User: The target is the FAD-binding FR-type domain of flavohemoprotein from Photorhabdus laumondii subsp. laumondii.

Target sequence: RGLRPFRINRKEVKSEVICSFEFAPQDGGKVMDYKPGQYLSIYLQDDSFANREIRQYSLTAAPNGSSYRIAIKREPQGIVSNHMHDKMQEGDTVWLTAPRGDFFLD

Starting nanobody, numbered sequentially along the chain: QVQLVESGGGLVQVGGSLRLSCVVSGSVSNLPVLGWYRQAPGKRREMVADILRSGITNYAGSVKGRFTISRDNAKKTSYLQMNNVKPEDTGVYYCRLDNLRQYWGQGTQVTVSS

Predicted complex (target, then binder):
């Protein structure tokens, strides 16, 4: 459980500051179900970073059993957001944990 | 301290075959994802194939059925068998190791001639 490698299946530029990303597992397995308000943790390491970076992004699509979708806003000095916007491409590997976060039903 | 060295590139005729090898060396004991990417002049790099330590493989649609990735975990080596090559397969082929940090080889040229 823990970190799993995912492929960027789709990268969609929505604006100069928003990209949407779809991730599918590289291990052929299914993704865990999740509820509204939950988020993914992305773990990213690169030679241009001083340290491993971890960021949380809210899931933006309904569960489908096979992929996750998030939207990433470019932050002016954001290490991960700028790297995802500028350096990551469809086909690249990202390392994710299962969705987390508190959730309250009405 | 981690190095990836590609070999096996060169000139190949349309419809022919070529086998690329990548040896991973240095202080690394776990190779969770090994892959091959390619880049043609003026284009962005693209994933070709990857293989997990478990043996699970993934392929770009443009090469599926023609290329086969494999690995030898004891030798820390990945292989890309390229069959029935097409002109669009021309480019620099890079091997990649991803274990949270991304490592790249320096690339080997593959040129498909008619």
């Amino acid at each position: 459980r823990g970190l799993r490698p995912f492929r960027i299946n789709r990268k969609e530029v929505k604006s100069e500051v928003i990209c949407s990303f779809e991730f599918a597992p590289q291990d052929g397995g299914k993704v865990m179900d999740y509820k509204p308000g939950q988020y993914l943790s992305i773990y990213l390491q690169d030679d241009s970073f001083a340290n491993r970076e971890i960021r949380q992004y809210s899931l933006t699509a309904a569960p489908n059993g096979s992929s996750y979708r998030i939207a990433i806003k470019r932050e002016p000095q954001g290490i991960v957001s700028n790297h995802m916007h500028d350096k990551m491409q469809e086909g690249d590997t990202v390392w994710l944990t299962a969705p987390r976060g508190d959730f309250f039903l009405d | 301290q981690v190095q990836l060295v590609e070999s096996g590139g060169g000139l190949v005729q349309v419809g022919g075959s070529l086998r690329l090898s990548c040896v991973v060396s240095g202080s690394v004991s776990n190779l969770p994802v090994l892959g091959w990417y390619r880049q043609a002049p003026g284009k962005r790099r693209e994933m070709v194939a990857d293989i997990l330590r478990s043996g699970i493989t993934n392929y770009a649609g443009s090469v599926k059925g023609r290329f086969t990735i494999s690995r030898d975990n004891a030798k820390k080596t990945s292989y890309l068998q390229m069959n029935n090559v097409k002109p669009e397969d021309t480019g620099v082929y890079y091997c990649r190791l991803d274990n949270l940090r991304q490592y790249w080889g320096q690339g080997t040229q593959v040129t498909v001639s008619s």

Reply: Every structure and outcome here is computed, not measured.

User: The first step makes the swaps I56R and N99W in the binder. What happens?

Reply: The pair is predicted to be strongly deleterious. Ile56 in CDR2 rests against the target's Asp27, while Asn99 in CDR3 only grazes the target's Trp95. Both replacements are larger and may crowd the interface, but the variant has no reliable placement to check this against. The start remains the running best.

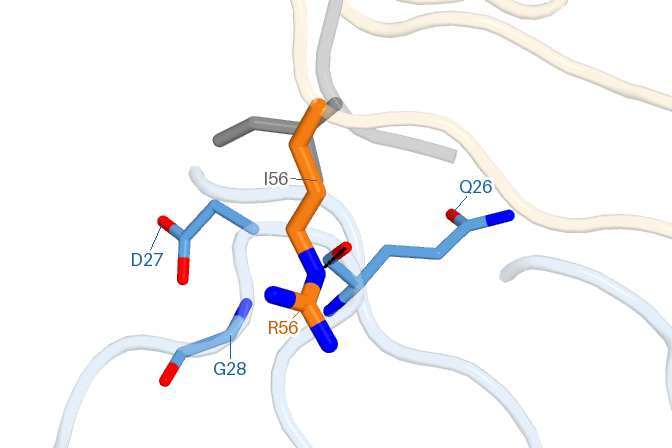
I56R near the target's Gln26, Asp27 and Gly28, with the old side chain gray, the new one orange and target residues blue. Each close-up shows one of several predicted models, with close polar atoms joined by dashes; the text counts only contacts that most of the models share.

User: What about V33I, R53E and R101P?

Reply: The modelled interaction gets much weaker, and the swaps are dropped. Val33 in CDR1 lies against the target's Pro5 and Trp95, and Arg53 in CDR2 has no lasting partner. Arg101 in CDR3 touches the target's Gln45 and forms a salt bridge with Asp47. Proline removes that charge and constrains the backbone, making it a plausible culprit, though no dependable complex emerges.

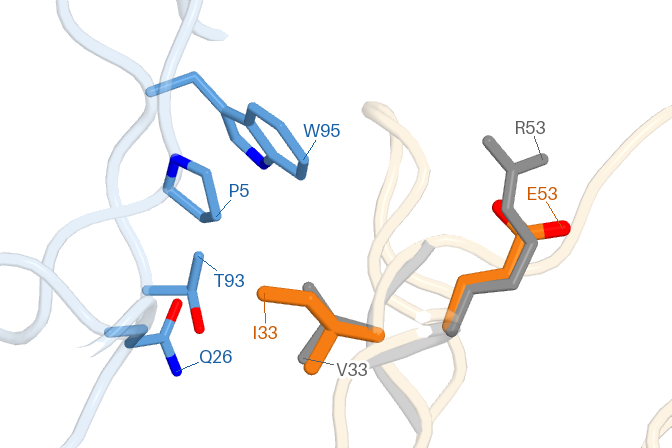
V33I and R53E laid onto the earlier pose, with the target's Pro5, Gln26, Thr93 and Trp95.

User: And D50N, L52Y and N58Q, all in CDR2?

Reply: These are predicted to be strongly deleterious and are discarded. Asp50 pairs with the target's Arg7 and hydrogen-bonds to its Gln26. Leu52 leans on the target's Gln26 and Asp27, and Asn58 bonds to the Gln26 backbone. Losing a charge while enlarging two neighbors may spoil this network, but the variant's position is too uncertain to tell.

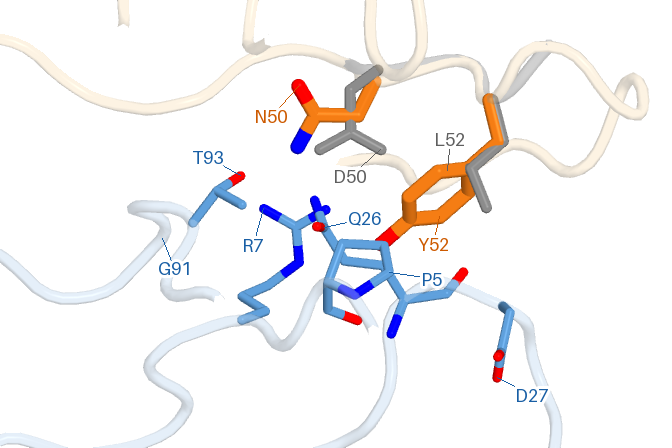
L52Y and D50N laid onto the earlier pose, near the target's Arg7, Gln26 and Asp27.

User: How do I56L, L100R and R101F fare?

Reply: The modelled interaction becomes far weaker, with no credible binding arrangement, so the start stays. Leu100 in CDR3 nestles against the target's Leu3, Tyr43 and Trp95, and its backbone bonds to that of Gln45. A charged arginine probably suits this hydrophobic patch poorly. Phe101 also cannot form a salt bridge, and Leu56 changes the shape facing the target's Asp27.

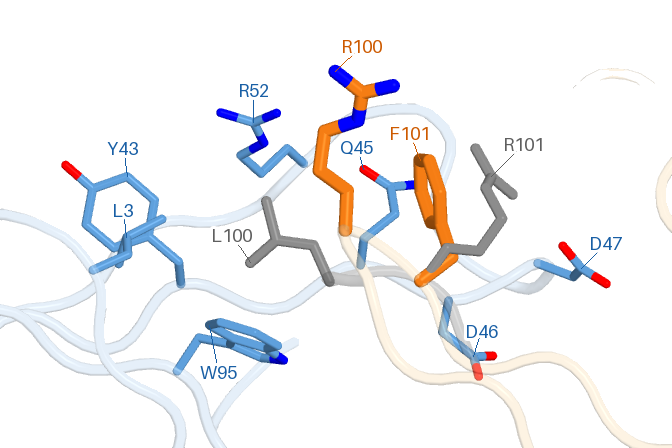
L100R and R101F laid onto the earlier pose, near the target's Tyr43, Gln45, Asp47 and Trp95.

User: What do I56V and Q102K do?

Reply: They are predicted to be beneficial, and both enter the running best. The smaller Val56 still touches the target's Asp27. In CDR3, Gln102 only brushes the target's Gln45, whereas Lys102 also skims Met88, Thr93 and Trp95. The binder's Leu100 loses its contact with Leu3. These modest shifts do not clearly explain the gain.

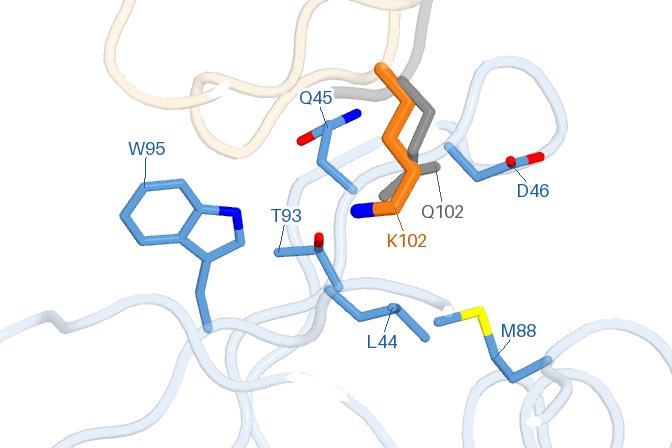
Q102K near the target's Gln45, Met88, Thr93 and Trp95.

User: From there, what about V56I with R101P?

Reply: The predicted effect is strongly deleterious, and neither is kept. Val56 sits against the target's Asp27 and Arg101 against its Gln45, but the variant cannot be placed reliably. Since the starting design docks with Ile56, suspicion falls again on proline, which may distort CDR3.

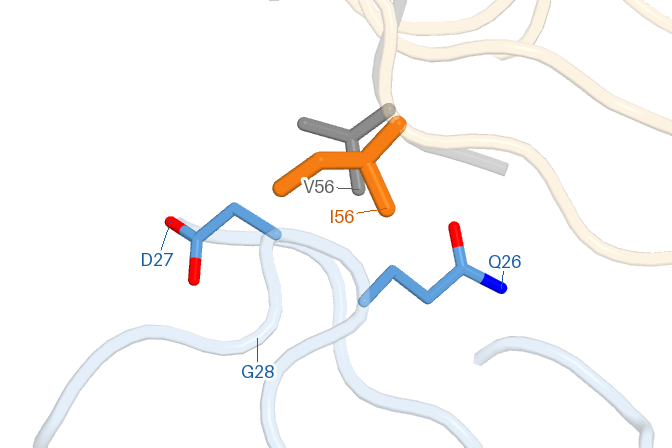
V56I beside the target's Gln26, Asp27 and Gly28.

User: And D50S with K102Y?

Reply: The modelled interaction gets much weaker, leaving the running best unchanged. Asp50 hydrogen-bonds to the target's Gln26, which a shorter serine may not reach. Tyr102 puts a rigid ring where lysine only skims the surface. Without a trustworthy complex, either could be responsible.

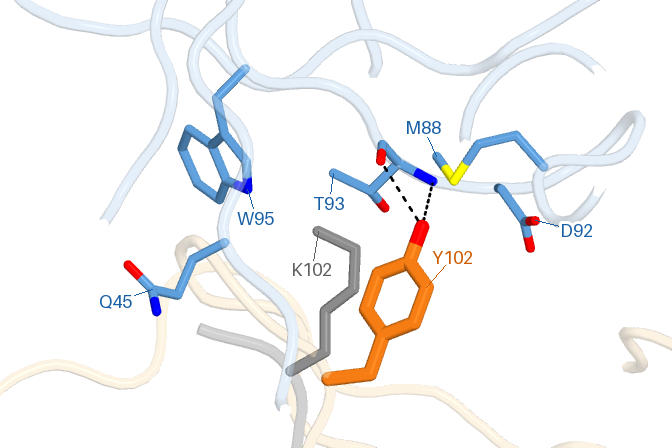
K102Y near the target's Gln45, Met88, Thr93 and Trp95.

User: What happens with R96K and D98H in CDR3?

Reply: A strongly deleterious effect is predicted, so both are dropped. Arg96, salt-bridged to the target's Asp92 at the start, now hardly reaches it. Asp98 touches the target's Thr93 and hydrogen-bonds to Trp95, so a bulkier histidine there seems the likelier problem. The variant settles into no clear position.

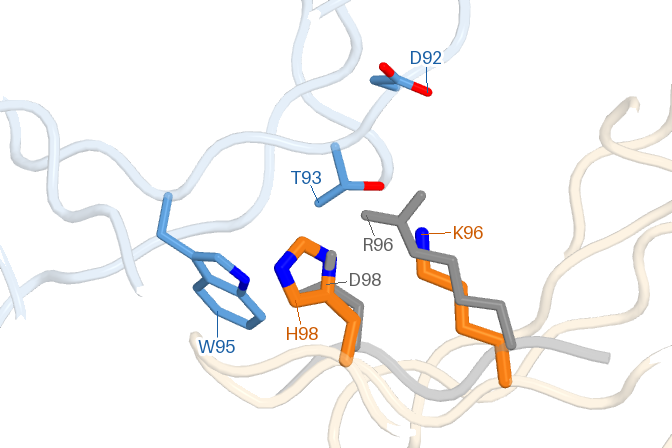
D98H and R96K near the target's Asp92, Thr93 and Trp95.

User: How about L52N and R53E?

Reply: The modelled interaction gets stronger, and both are carried forward. Leu52 merely rests on the target's Gln26 and Asp27, while Asn52 gives up Asp27 and hydrogen-bonds to Gln26. An amide plausibly suits this polar loop better. Position 53 has no lasting contact either way.

Elsewhere, the backbone of the binder's Val56 bonds to Gln26, and its framework Arg44 bonds to the backbone of the target's Asp86 and Lys87. Val33 loses touch with the target's Trp95.

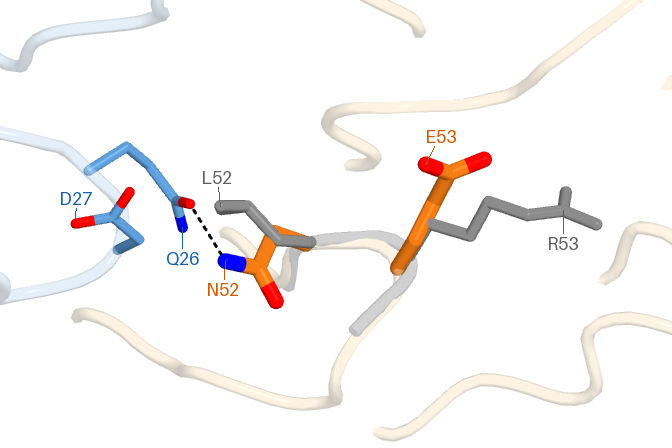
L52N and R53E with the target's Gln26 and Asp27.

User: What do V28I, V33I and R96K bring?

Reply: Together they are predicted to be beneficial and join the running best. Ile33 keeps valine's contact with the target's Pro5 and extends to Gln26, perhaps filling spare room. Position 28 in CDR1 stays clear of the target, and Lys96 gives up arginine's faint touch on its Thr93. The binder's Leu100 gains packing against the target's Leu44 and Gln45. No swap can be credited alone, but V33I and R96K, both seen in earlier setbacks, are tolerated here.

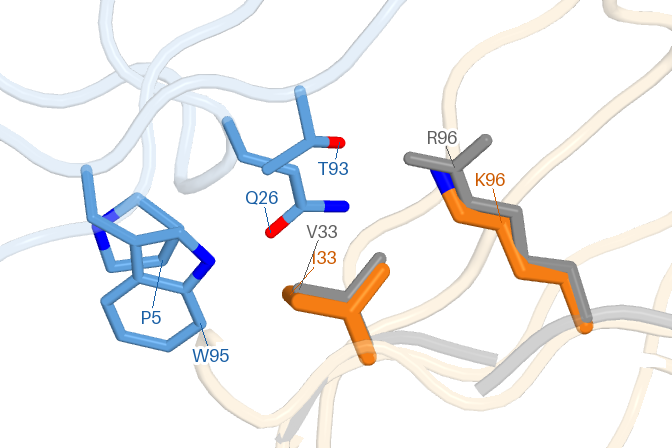
V33I and R96K with the target's Pro5, Gln26, Thr93 and Trp95.

User: And going back with N52L and V56I?

Reply: The modelled interaction gets weaker, so Asn52 and Val56 stay. Leu52 regains the target's Asp27 but cannot hydrogen-bond to Gln26 through its side chain. The bonds from positions 56 and 58 to Gln26 also vanish, and Ile33 trades Gln26 for the target's Trp95. This suggests that the network around Gln26 is worth more than the recovered packing.

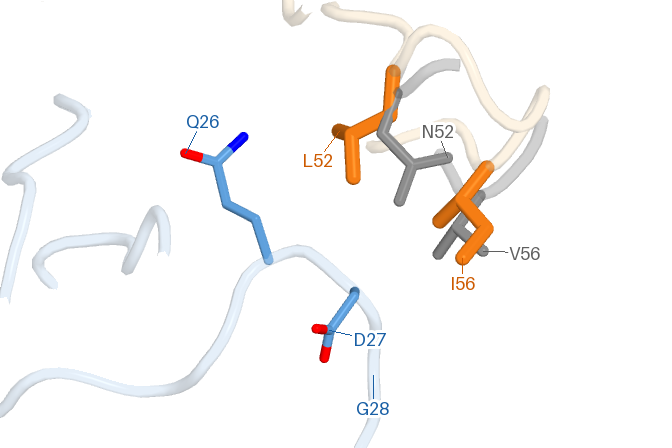
N52L and V56I beside the target's Gln26, Asp27 and Gly28.

User: What about I33L with V56I?

Reply: That pairing is predicted to be deleterious and is set aside. Ile56 keeps valine's contacts, while Leu33 holds on to the target's Gln26 but exchanges Pro5 for Thr93. In CDR3, Asp98 loses the target's Thr93, and Leu100 loses Leu44 and Gln45. Leucine's different branching may unsettle the neighboring loop, although its effect is not isolated.

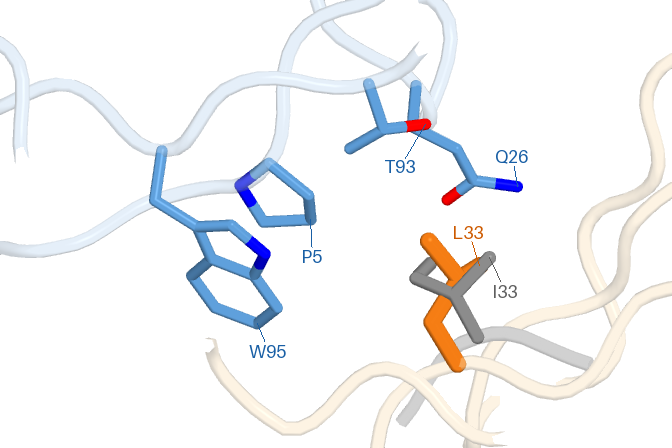
I33L among the target's Pro5, Gln26, Thr93 and Trp95.

User: How do I51V, N58K and R101Y turn out?

Reply: The modelled interaction weakens, and none is retained. Asn58 hydrogen-bonds to the target's Arg7 and Gln26 backbone. Lys58 loses those bonds and sets a positive charge against Arg7, which probably costs something even though the binder's Asp50 regains its salt bridge there. Val56 also loses its bond to Gln26. Position 51 in CDR2 still grazes Gln26, and Tyr101 preserves the contact with the target's Gln45.

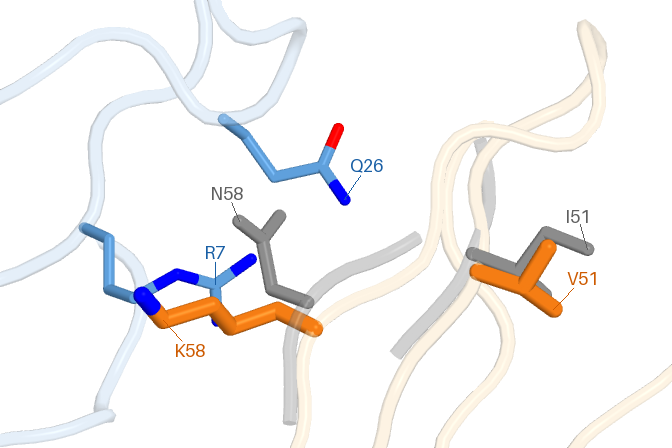
N58K and I51V near the target's Arg7 and Gln26.

User: And N52L with N58I?

Reply: The prediction is deleterious, so both asparagines stay. Leu52 lies against the target's Gln26 and Asp27, and Ile58 against its Arg7 and Gln26, but the amides' hydrogen bonds are gone. The binder's Asp50 loses its bond to Gln26 too. A new bond from Lys102 to the target's Thr93 backbone apparently does not compensate.

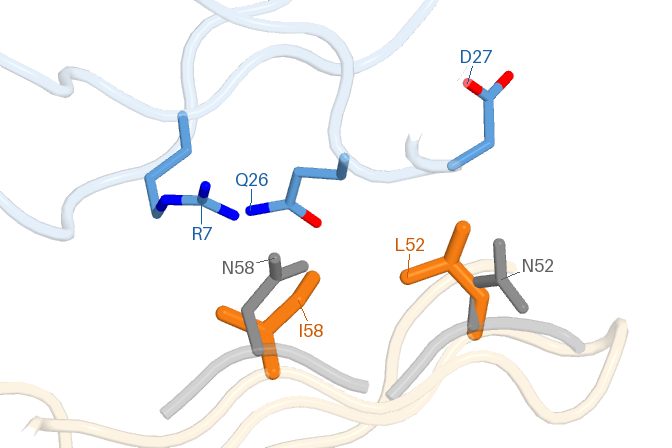
N58I and N52L against the target's Arg7, Gln26 and Asp27.

User: What if D98N accompanies N52L and V56I?

Reply: The modelled interaction gets far weaker, and the running best holds. Positions 52 and 56 again lose their bonds to the target's Gln26. Asn98 still hydrogen-bonds to the target's Trp95 but no longer rests on Thr93, and Asn58 loses its bond to Arg7. N52L and V56I alone cost less, so D98N accounts for the extra drop in this setting. Aspartate's charge may matter, though the contacts do not show how.

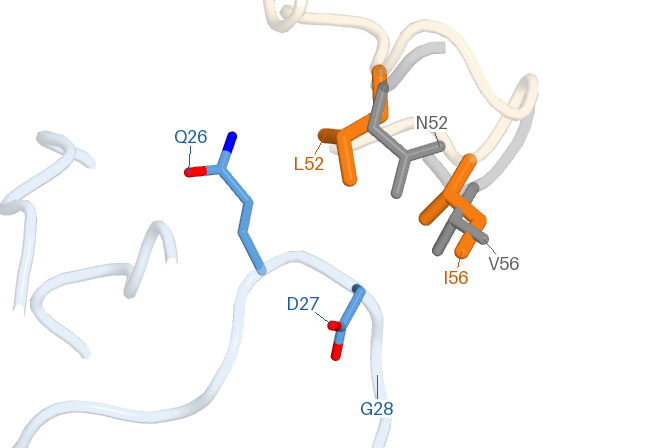
N52L and V56I near the target's Gln26, Asp27 and Gly28.

User: What about D98Y and R101I?

Reply: They are predicted to be strongly deleterious and are not adopted. Tyrosine replaces the small acid beside the target's Thr93 and Trp95 with a large neutral ring, while isoleucine shortens the side chain against its Gln45. No reliable complex forms, but the result fits a preference for aspartate at 98.

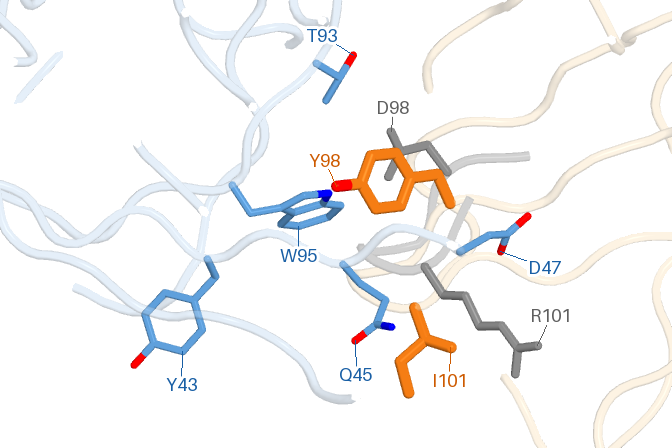
D98Y and R101I near the target's Gln45, Thr93 and Trp95.

User: And I33N with L100R?

Reply: The modelled interaction is much weaker, with no convincing placement, so both are rejected. Ile33 covers the target's Pro5 and Gln26, and Leu100 sits among its Tyr43, Leu44, Gln45, Arg52 and Trp95. Both swaps make a hydrophobic contact polar, and Arg100 may also be repelled by the target's Arg52.

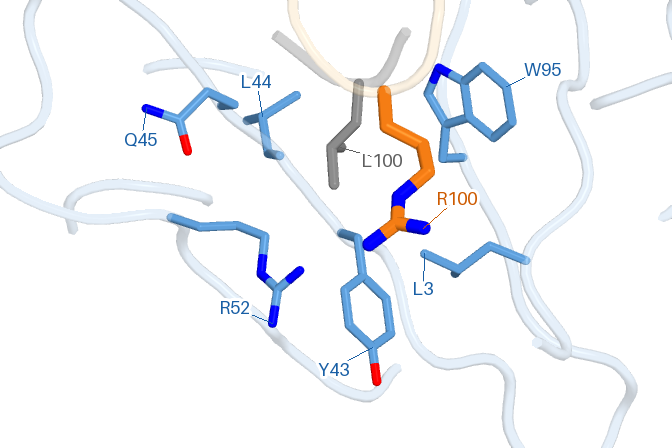
L100R among the target's Tyr43, Leu44, Gln45, Arg52 and Trp95.

User: How do I33F and N58G do?

Reply: This step is predicted to be strongly deleterious and is not kept. Like leucine, Phe33 leaves the target's Pro5 for Thr93 while still touching Gln26. Gly58 loses asparagine's hydrogen bonds and scarcely reaches the target's Arg7. The binder's Arg44 also lets go of the target's Asp86 and Lys87. Salt bridges return from the binder's Asp50 to Arg7 and Arg101 to Asp47, yet apparently cannot offset these losses.

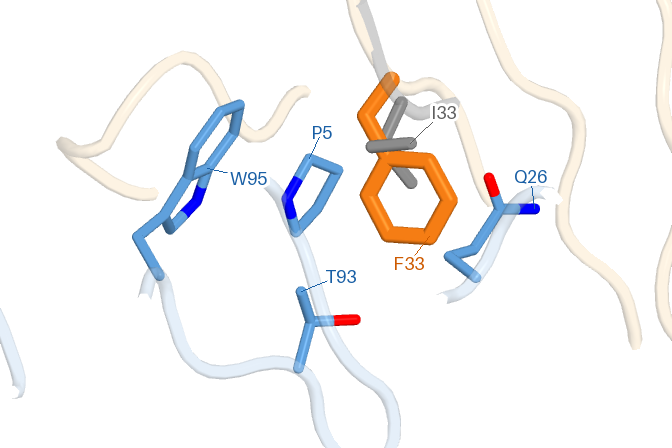
I33F near the target's Pro5, Gln26, Thr93 and Trp95.

User: Which design comes out best overall?

Reply: The one carrying V28I, V33I, L52N, R53E, I56V, R96K and Q102K. Its modelled interaction is far stronger than the start's, and its interface is predicted with confidence.

Final sequence: QVQLVESGGGLVQVGGSLRLSCVVSGSISNLPILGWYRQAPGKRREMVADINESGVTNYAGSVKGRFTISRDNAKKTSYLQMNNVKPEDTGVYYCKLDNLRKYWGQGTQVTVSS

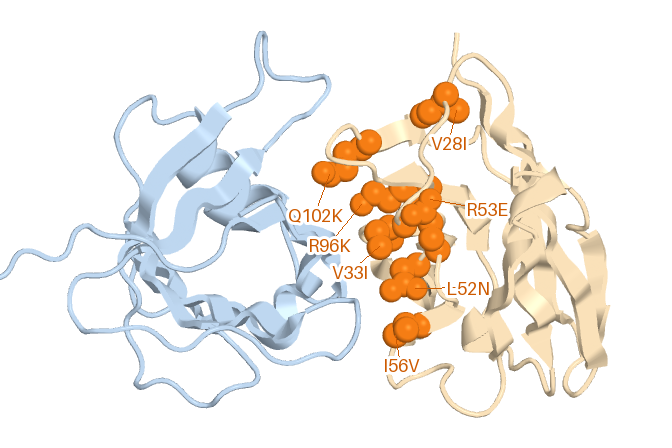
The whole final complex, with the target pale blue, the binder pale orange and side chains that differ from the start as orange spheres.

User: What does this target want from a binder?

Reply: The predictions favor compact polar side chains around the target's Gln26 and Arg7. The binder's Asp50, Asn52 and Asn58 supply hydrogen bonds there, helped by the backbone of a small Val56 beside the target's Asp27.

They favor aliphatic side chains on the more hydrophobic surfaces: the binder's Ile33 against Pro5, and its Leu100 against Tyr43, Leu44 and Trp95. The target's Trp95 also meets the binder's Pro32 and Asp98, where even asparagine is predicted to be costly. Arg101 rests on the target's Gln45.

The framework contributes too, though it is never varied. The binder's Tyr37, Arg44, Arg45 and Met47 engage the target's stretch from Asp86 to Asp92.

The predictions argue against proline at 101, arginine at 100, any tested replacement of Asp50, Asn58 or Asp98, and leucine, phenylalanine or asparagine at 33. Most of that evidence comes from combined swaps, so individual blame remains tentative. Salt bridges alone are a poor guide here, since the best design has shed those of the start while gaining hydrogen bonds and packing.